# Designing a minibinder for an RES domain-containing protein from Alcaligenaceae

Target sequence: MMTLWRLSNGHTLQSGSQPGGRWVAAGANAILLDSSPLAAICARLALVEAEHPRRLPRGYVLLEVRAPQGGVLRGAAPRNWRSDVSVSRGFGQAWLEAGESLLLEVPSLSGAPQYLLNCSHPDASRCRVASRSEAPFAEHLDAVDGIFGDKDWLAKVPVADRA

Starting binder: MTDVERIKRVAREIIEELRAMGFSEARVRAVERIFERAIRYFEEHPKTDVDLILGLMEYVFLFVVERR

Co-folded model of the target and the binder:
């Protein structure tokens, strides 16, 4: 068994009506899991487009997930996966359609691997939520303030302006 | 590779990617300032979980790309 993490708006391990992302289309029966609690929290910040880490919506719960270690496919992601979402999404969708593995290891910008879980895979029922934590970001807010300063850090990043 | 070296490498790689994608130097420099603060914070607080720093840098990158 391996330990993976997800910041979720539910208390169970379900894909639900997810918005999609880099690796899968919206509504795909797959979820993204992270290799650490903080990676999971930060991935959700980007997904929900929180303008400051303090603006993470309430009601999110950090799930600790146990998954079969032998269920991971490790493939070479396309070269342009960082900048070309259509390429990375095609890679994840092809894996989902093939249905051969429970998990797909995918790269992240940090270099720490992330994992797609195929919720339709026969072994998906072997995954379980080992623990749930509410307010999982509260203890990190001092670091957030030290790094970002203002709650509206994004307003300090210029919008694209050719003139 | 130390944690601080890893943070600096990831920061550099993200900045290079933003430039390759054609973001203006003003936008890239704004991101660099945030990353410099993140690196400084980690150096001053070395017990900080490295995954927080790396995750926040990725979050910044994705926000800038989304507002392209």
């Amino acid at each position: 068994m391996m330990t993976l993490w997800r910041l979720s708006n539910g208390h169970t391990l379900q894909s639900g009506s997810q918005p999609g992302g880099r690796w899968v289309a919206a509504g795909a029966n797959a979820i993204l899991l992270d290799s650490s609690p903080l990676a999971a929290i930060c991935a959700r910040l980007a997904l929900v487009e929180a303008e400051h880490p303090r603006r993470l919506p309430r009601g999110y719960v950090l799930l600790e997930v146990r998954a079969p270690q032998g269920g991971v496919l490790r493939g070479a992601a396309p070269r342009n996966w960082r900048s070309d979402v259509s390429v990375s999404r095609g890679f994840g969708q092809a894996w989902l359609e093939a249905g051969e593995s429970l998990l797909l290891e995918v790269p992240s910008l940090s270099g720490a691997p992330q994992y797609l879980l195929n919720c339709s895979h026969p072994d998906a029922s072997r995954c379980r939520v080992a623990s749930r934590s509410e307010a999982p970001f509260a203890e990190h807010l001092d670091a957030v303030d030290g790094i970002f300063g203002d709650k509206d850090w994004l307003a300090k990043v210029p919008v694209a302006d050719r003139a | 590779m130390t944690d601080v070296e890893r943070i600096k490498r990831v920061a550099r790689e993200i900045i290079e990617e933003l430039r390759a994608m054609g973001f203006s130097e003003a936008r890239v420099r704004a991101v660099e300032r945030i990353f410099e603060r993140a690196i400084r914070y980690f150096e001053e607080h070395p017990k900080t979980d490295v995954d927080l720093i790396l995750g926040l840098m990725e979050y910044v990158f994705l926000f800038v790309v989304e507002r392209r």

All structures and outcomes here are computed predictions, not experimental measurements.

## Candidate 1

How do Phe42Tyr, Glu58Ala and Leu62Glu change the starting binder, our first incumbent? Phe42 has no steady contact, Glu58 touches target Leu109, and Leu62 touches target Ala46.

Result: The candidate ranks better and becomes the incumbent. Tyr42 stays unengaged, Ala58 keeps its contact, and Glu62 adds target Leu109 and a salt bridge to target Arg22. Charge pairing may help, but no substitution is isolated.

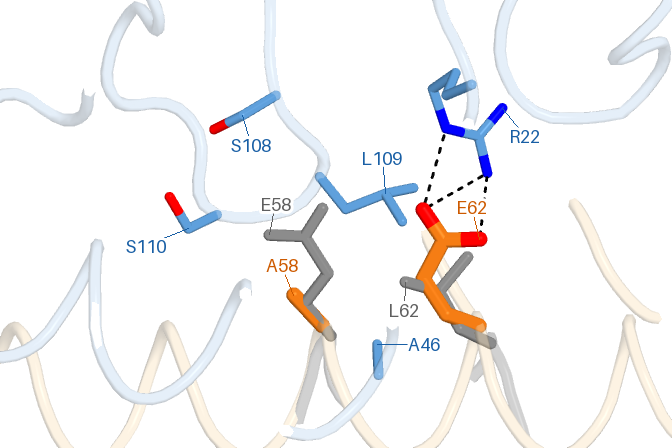
Leu62Glu and Glu58Ala near target Arg22, Ala46 and Leu109, with old side chains gray, new ones orange and target residues blue. Only one of the repeated predictions is pictured each time, with dashes for its possible hydrogen bonds; the description keeps to bonds found in a majority of the models.

## Candidate 2

What about Asp51Glu, Ala58Leu and Val60Ile, all in helix 3? Asp51 hydrogen-bonds to target Ser36, Ala58 touches target Leu109, and Val60 meets target Phe148 and Trp153.

Result: The ranking holds level, so the incumbent stays. Glu51 trades its bond for contact with target Leu38, while the larger hydrophobic residues find no new partners.

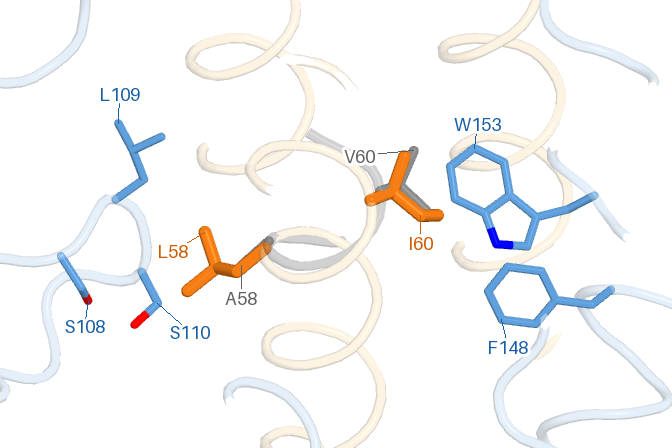
Val60Ile and Ala58Leu with target Phe148, Trp153 and Leu109.

## Candidate 3

What follows from Ala20Arg and Glu66Lys? Ala20 has no steady contact, and Glu66 lies near the like-charged target Glu49.

Result: This pair ranks better and is carried forward. Lys66 rests against target Glu49 and hydrogen-bonds to the backbone of target Ala46. Relief of repulsion is a plausible reason, though Arg20 could contribute without steady contact.

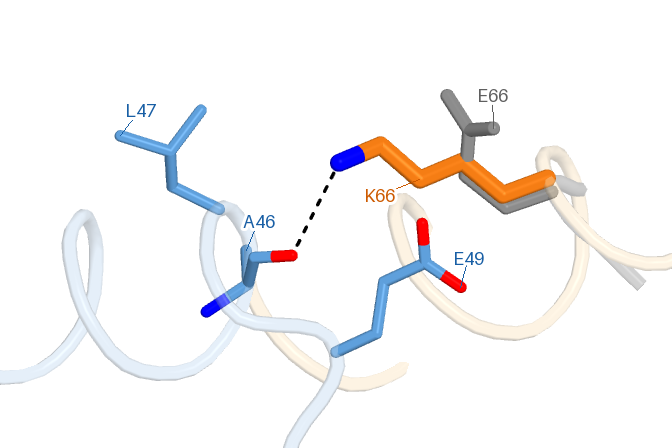
Glu66Lys beside target Ala46 and Glu49.

## Candidate 4

How do Met21Leu and Lys66Phe fare? Met21 touches target Ser83, and Lys66 engages target Ala46 and Glu49.

Result: They are computed to be unfavorable. Leu21 keeps its partner, but Phe66 touches target Val85 instead. Losing a positive hydrogen-bond donor beside an acid may be the cost.

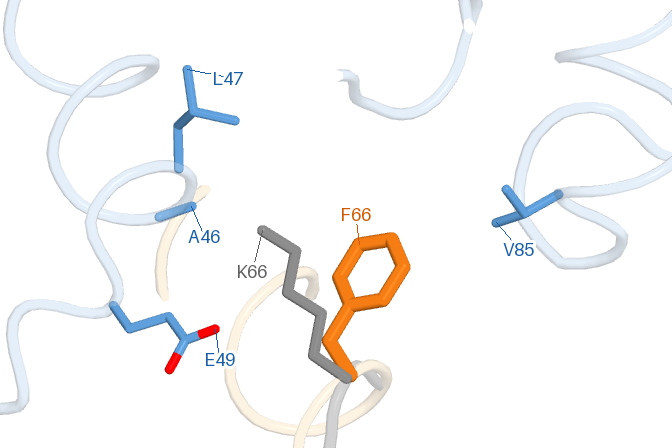
Lys66Phe with target Ala46, Glu49 and Val85.

## Candidate 5

What do Leu56Lys, Phe63Tyr and Arg68Lys do? On the target, Leu56 contacts Cys42, Pro53 and Phe148; Phe63 spans Glu49 to Glu51, Trp153 and Leu154; and Arg68 grazes Arg162.

Result: The candidate ranks worse. Lys56 leaves target Cys42 and Pro53 for the backbone of Ile147, Tyr63 retains only target Leu154, and Lys68 remains peripheral. A charge in hydrophobic surroundings is one possible penalty.

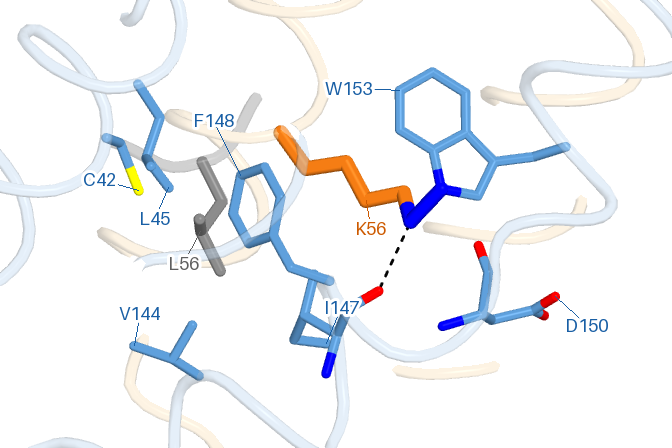
Leu56Lys among target Cys42, Ile147, Phe148 and Trp153.

## Candidate 6

What happens with Tyr59Ser? Tyr59 contacts target Leu45, Ala46, Ala50, Pro53, Phe148 and Trp153, and hydrogen-bonds to Trp153 and the Ala50 backbone.

Result: The ranking is essentially unchanged, and the incumbent stays. Ser59 touches only target Leu45. Binder Leu52 and Ile53 gain contact with target Ile147, but the contacts do not fully explain this tolerance.

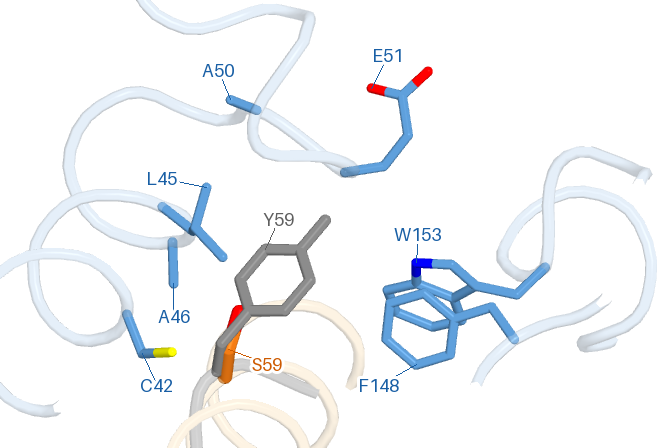
Tyr59Ser with target Leu45, Ala50, Phe148 and Trp153.

## Candidate 7

How does Leu56Trp alone compare? Leu56 sits against target Cys42, Pro53 and Phe148.

Result: It ranks worse. Trp56 meets target Ile147, Phe148 and Trp153, while binder Arg37 loses its backbone bond to target Ile147. The large ring probably fits poorly and disturbs helix 2.

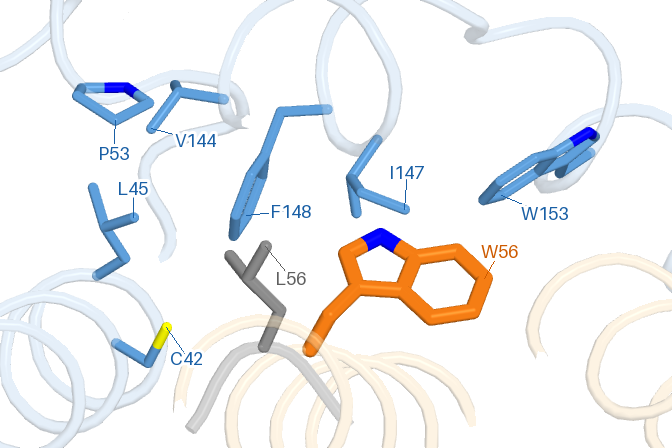
Leu56Trp among target Cys42, Pro53, Ile147 and Phe148.

## Candidate 8

What about Arg27Gln with Leu56Ile? Arg27 touches target Pro158 and Ala160 and bonds to the Pro158 backbone; Leu56 has the same partners as before.

Result: The pair is computed to be unfavorable. Gln27 keeps the bond but loses target Ala160, and Ile56 exchanges target Cys42 and Pro53 for Ile147. Shape seems to matter at position 56, beyond hydrophobicity.

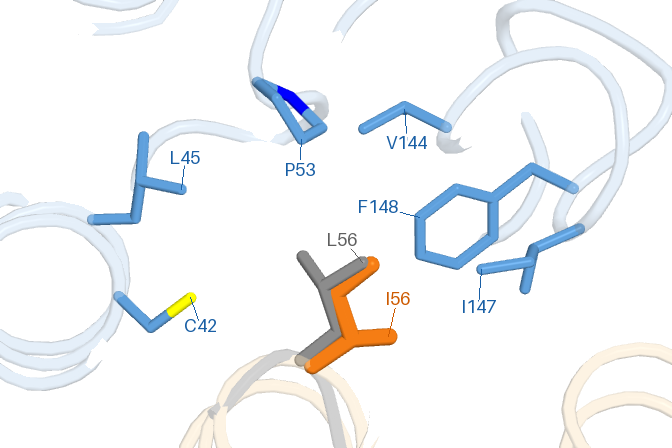
Leu56Ile with target Cys42, Pro53, Ile147 and Phe148.

## Candidate 9

Does Val10Ile matter? Val10, in helix 1, touches target Ser110.

Result: The candidate ranks about the same and is not kept. Ile10 makes the same contact, so its extra carbon apparently adds little.

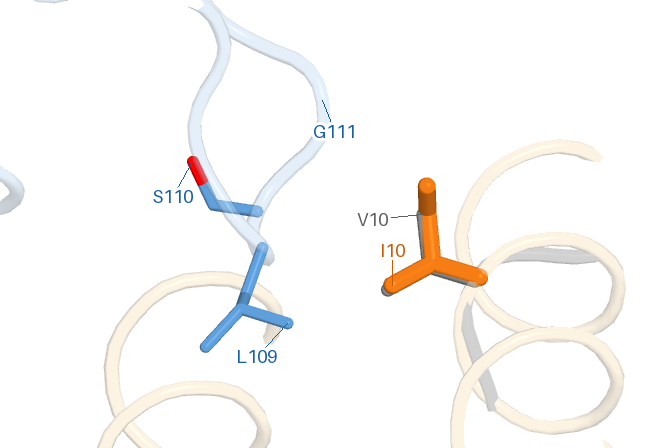
Val10Ile beside target Ser110.

## Candidate 10

What does Lys66Leu do by itself? Lys66 lies against target Glu49 and bonds to the Ala46 backbone.

Result: The substitution is computed to be unfavorable. Leu66 only brushes target Ala46. Like phenylalanine, it offers neither charge nor a side-chain donor, which this spot seems to reward.

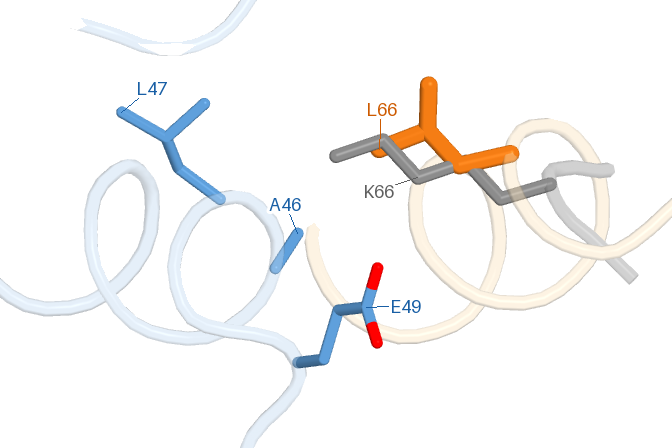
Lys66Leu near target Ala46 and Glu49.

## Candidate 11

And Arg68Leu? The binder's last residue has only glancing contact with target Arg162.

Result: There is no appreciable change, and Arg68 stays. Leu68 is equally detached, suggesting that this position contributes little.

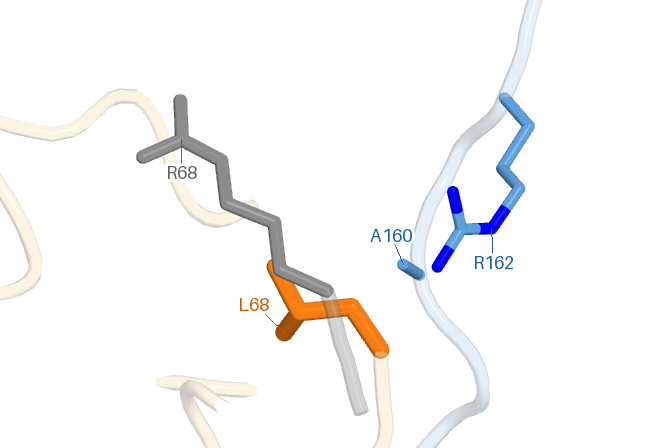
Arg68Leu near target Ala160 and Arg162.

## Candidate 12

How does Phe63Arg fare? Phe63 lies across target Glu49, Ala50, Glu51, Trp153 and Leu154.

Result: It ranks better and joins the incumbent. Arg63 still contacts target Glu49, Trp153 and Leu154, and hydrogen-bonds to the Ala50 backbone. Binder Tyr41 and Arg67 also gain backbone bonds, to target Ala143 and Leu154 respectively. Arginine likely suits this mixed surface by combining a greasy stem with a positive tip.

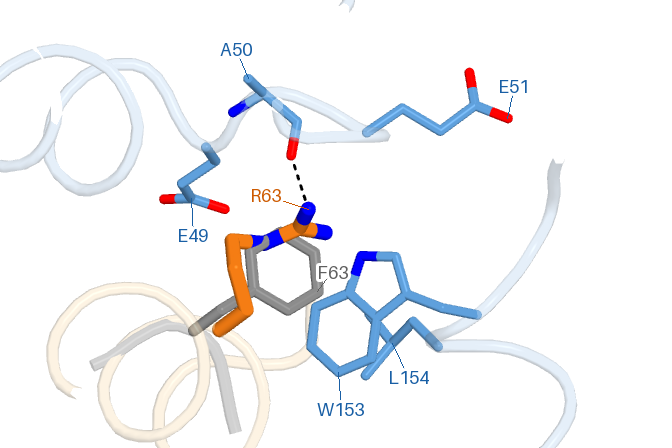
Phe63Arg with target Glu49, Ala50, Trp153 and Leu154.

## Candidate 13

What comes of Phe23His, Ala58Trp and Glu62Met? Phe23 has no steady contact. Ala58 touches target Leu109 and Ser110, while Glu62 pairs with target Arg22 and touches Ala46 and Leu109.

Result: Together they rank worse. His23 stays unengaged, Trp58 spreads onto target Ala43, Ser108 and Gln114, and Met62 keeps only target Ala46. Crowding or the lost salt bridge could be responsible.

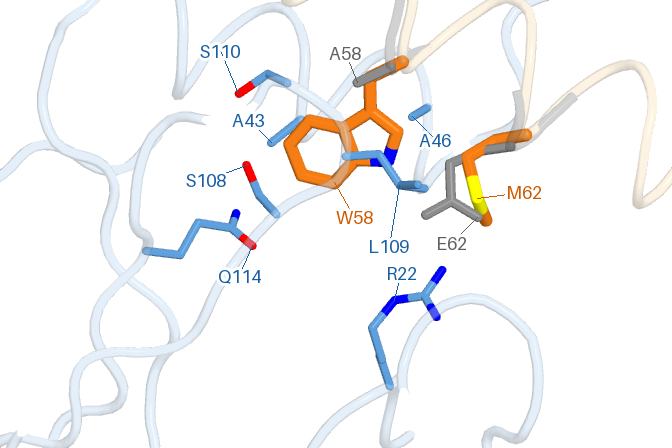
Ala58Trp and Glu62Met with target Arg22, Ala46, Leu109 and Gln114.

## Candidate 14

What about Ser24Glu, Arg27Lys and Arg67Tyr? Ser24 has no steady contact, and Arg27 now only skims target Val157 and Pro158. Arg67 bonds to the backbone of target Leu154, Val157 and Pro158.

Result: The candidate ties with the incumbent, which stays. Glu24 remains unengaged, Lys27 meets target Val157, and Tyr67 just rests on target Leu154. A new salt bridge from Lys66 to target Glu49 may offset the lost bonds.

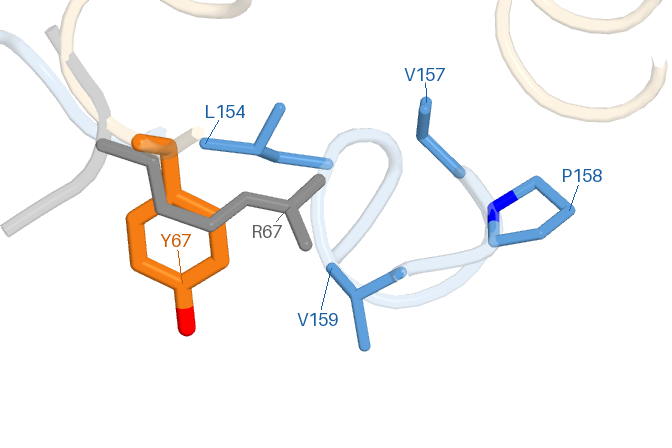
Arg67Tyr with target Leu154, Val157 and Pro158.

## Candidate 15

How do Leu56Arg, Val64Ile and Arg67Gln compare? Leu56 contacts target Cys42, Pro53 and Phe148, Val64 touches target Trp153, and Arg67 makes the backbone bonds just described.

Result: This combination is computed to be unfavorable. Arg56 leaves target Cys42 and Pro53 and bonds to the Glu51 backbone. Ile64 shifts to target Val157, and Gln67 keeps only contact with target Leu154. Earlier candidates make position 56 the main suspect.

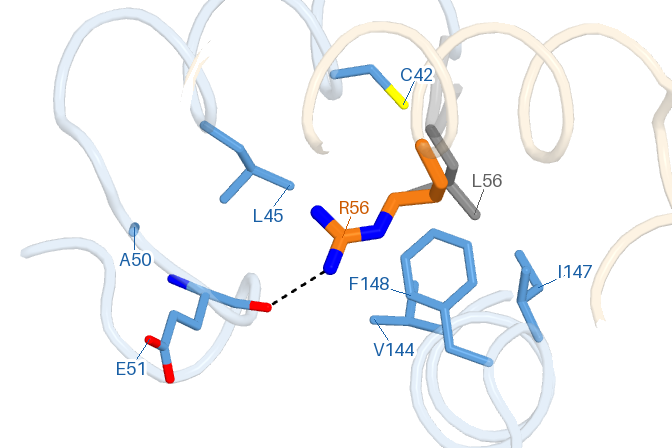
Leu56Arg with target Cys42, Glu51, Ile147 and Phe148.

## Candidate 16

What follows from Ala26Ser, Glu62Gln and Arg67Asn? Ala26 grazes target Pro158, Glu62 pairs with target Arg22, and Arg67 bonds to the backbone around target Val157.

Result: The ranking barely moves, leaving the incumbent in place. Ser26 stays marginal, Gln62 keeps target Ala46 and Leu109 without the salt bridge, and Asn67 only touches target Leu154. The lost interactions appear dispensable, perhaps because Lys66 again pairs with target Glu49.

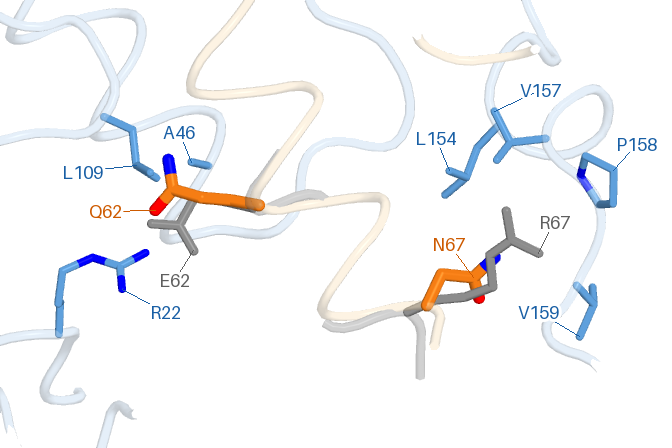
Arg67Asn and Glu62Gln with target Arg22, Leu109, Leu154 and Val157.

## Candidate 17

What do Ala38Gln and Ala58Lys do? Ala38 touches target Ile147, and Ala58 touches target Leu109 and Ser110.

Result: The pair ranks worse. Gln38 keeps its partner and Lys58 hydrogen-bonds to target Ser108 and Gln114, but binder Ile34 loses target Phe148 and Tyr41 loses its backbone bond. Longer side chains may unsettle the packing.

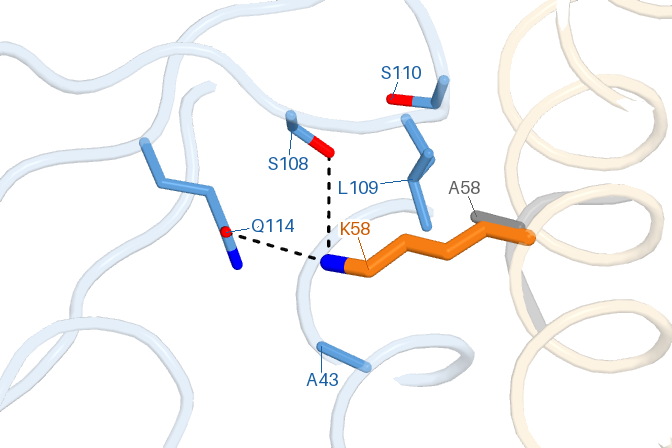
Ala58Lys with target Ser108, Leu109 and Gln114.

## The final design

Candidate 12 is the overall best and ranks far better than the start, with a confidently predicted interface. It carries Ala20Arg, Phe42Tyr, Glu58Ala, Leu62Glu, Phe63Arg and Glu66Lys.

Final binder: MTDVERIKRVAREIIEELRRMGFSEARVRAVERIFERAIRYYEEHPKTDVDLILGLMAYVFERVVKRR

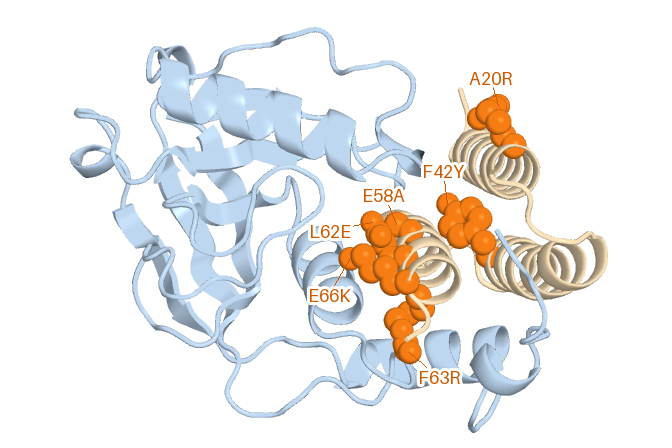
The final complex, with the target pale blue, the binder pale orange and side chains that differ from the start as orange spheres.

## What this target wants

The predictions favor a hydrophobic core, with binder Ile34, Ala38, Leu56, Val60 and Val64 covering target Ile147, Phe148 and Trp153. Leucine appears to fit position 56 best: every candidate replacing it loses that position's contacts with target Cys42 and Pro53 and ranks worse. Binder Arg37 and Tyr41 add backbone hydrogen bonds alongside.

Near target Glu49, the predictions favor positive hydrogen-bond donors: arginine at binder position 63 and lysine at 66, although Lys66's contacts vary between models. Avoid leucine, phenylalanine and probably acids at 66.

Alanine suits binder position 58 and leucine is tolerated, while tryptophan and lysine appear only in worse-ranking combinations. At 62, the polar glutamate and glutamine both serve. Positions 10 and 68 tolerate the changes tried, as do Tyr59 and Arg67 despite their extensive contacts, so a well-connected residue is not necessarily essential to predicted binding.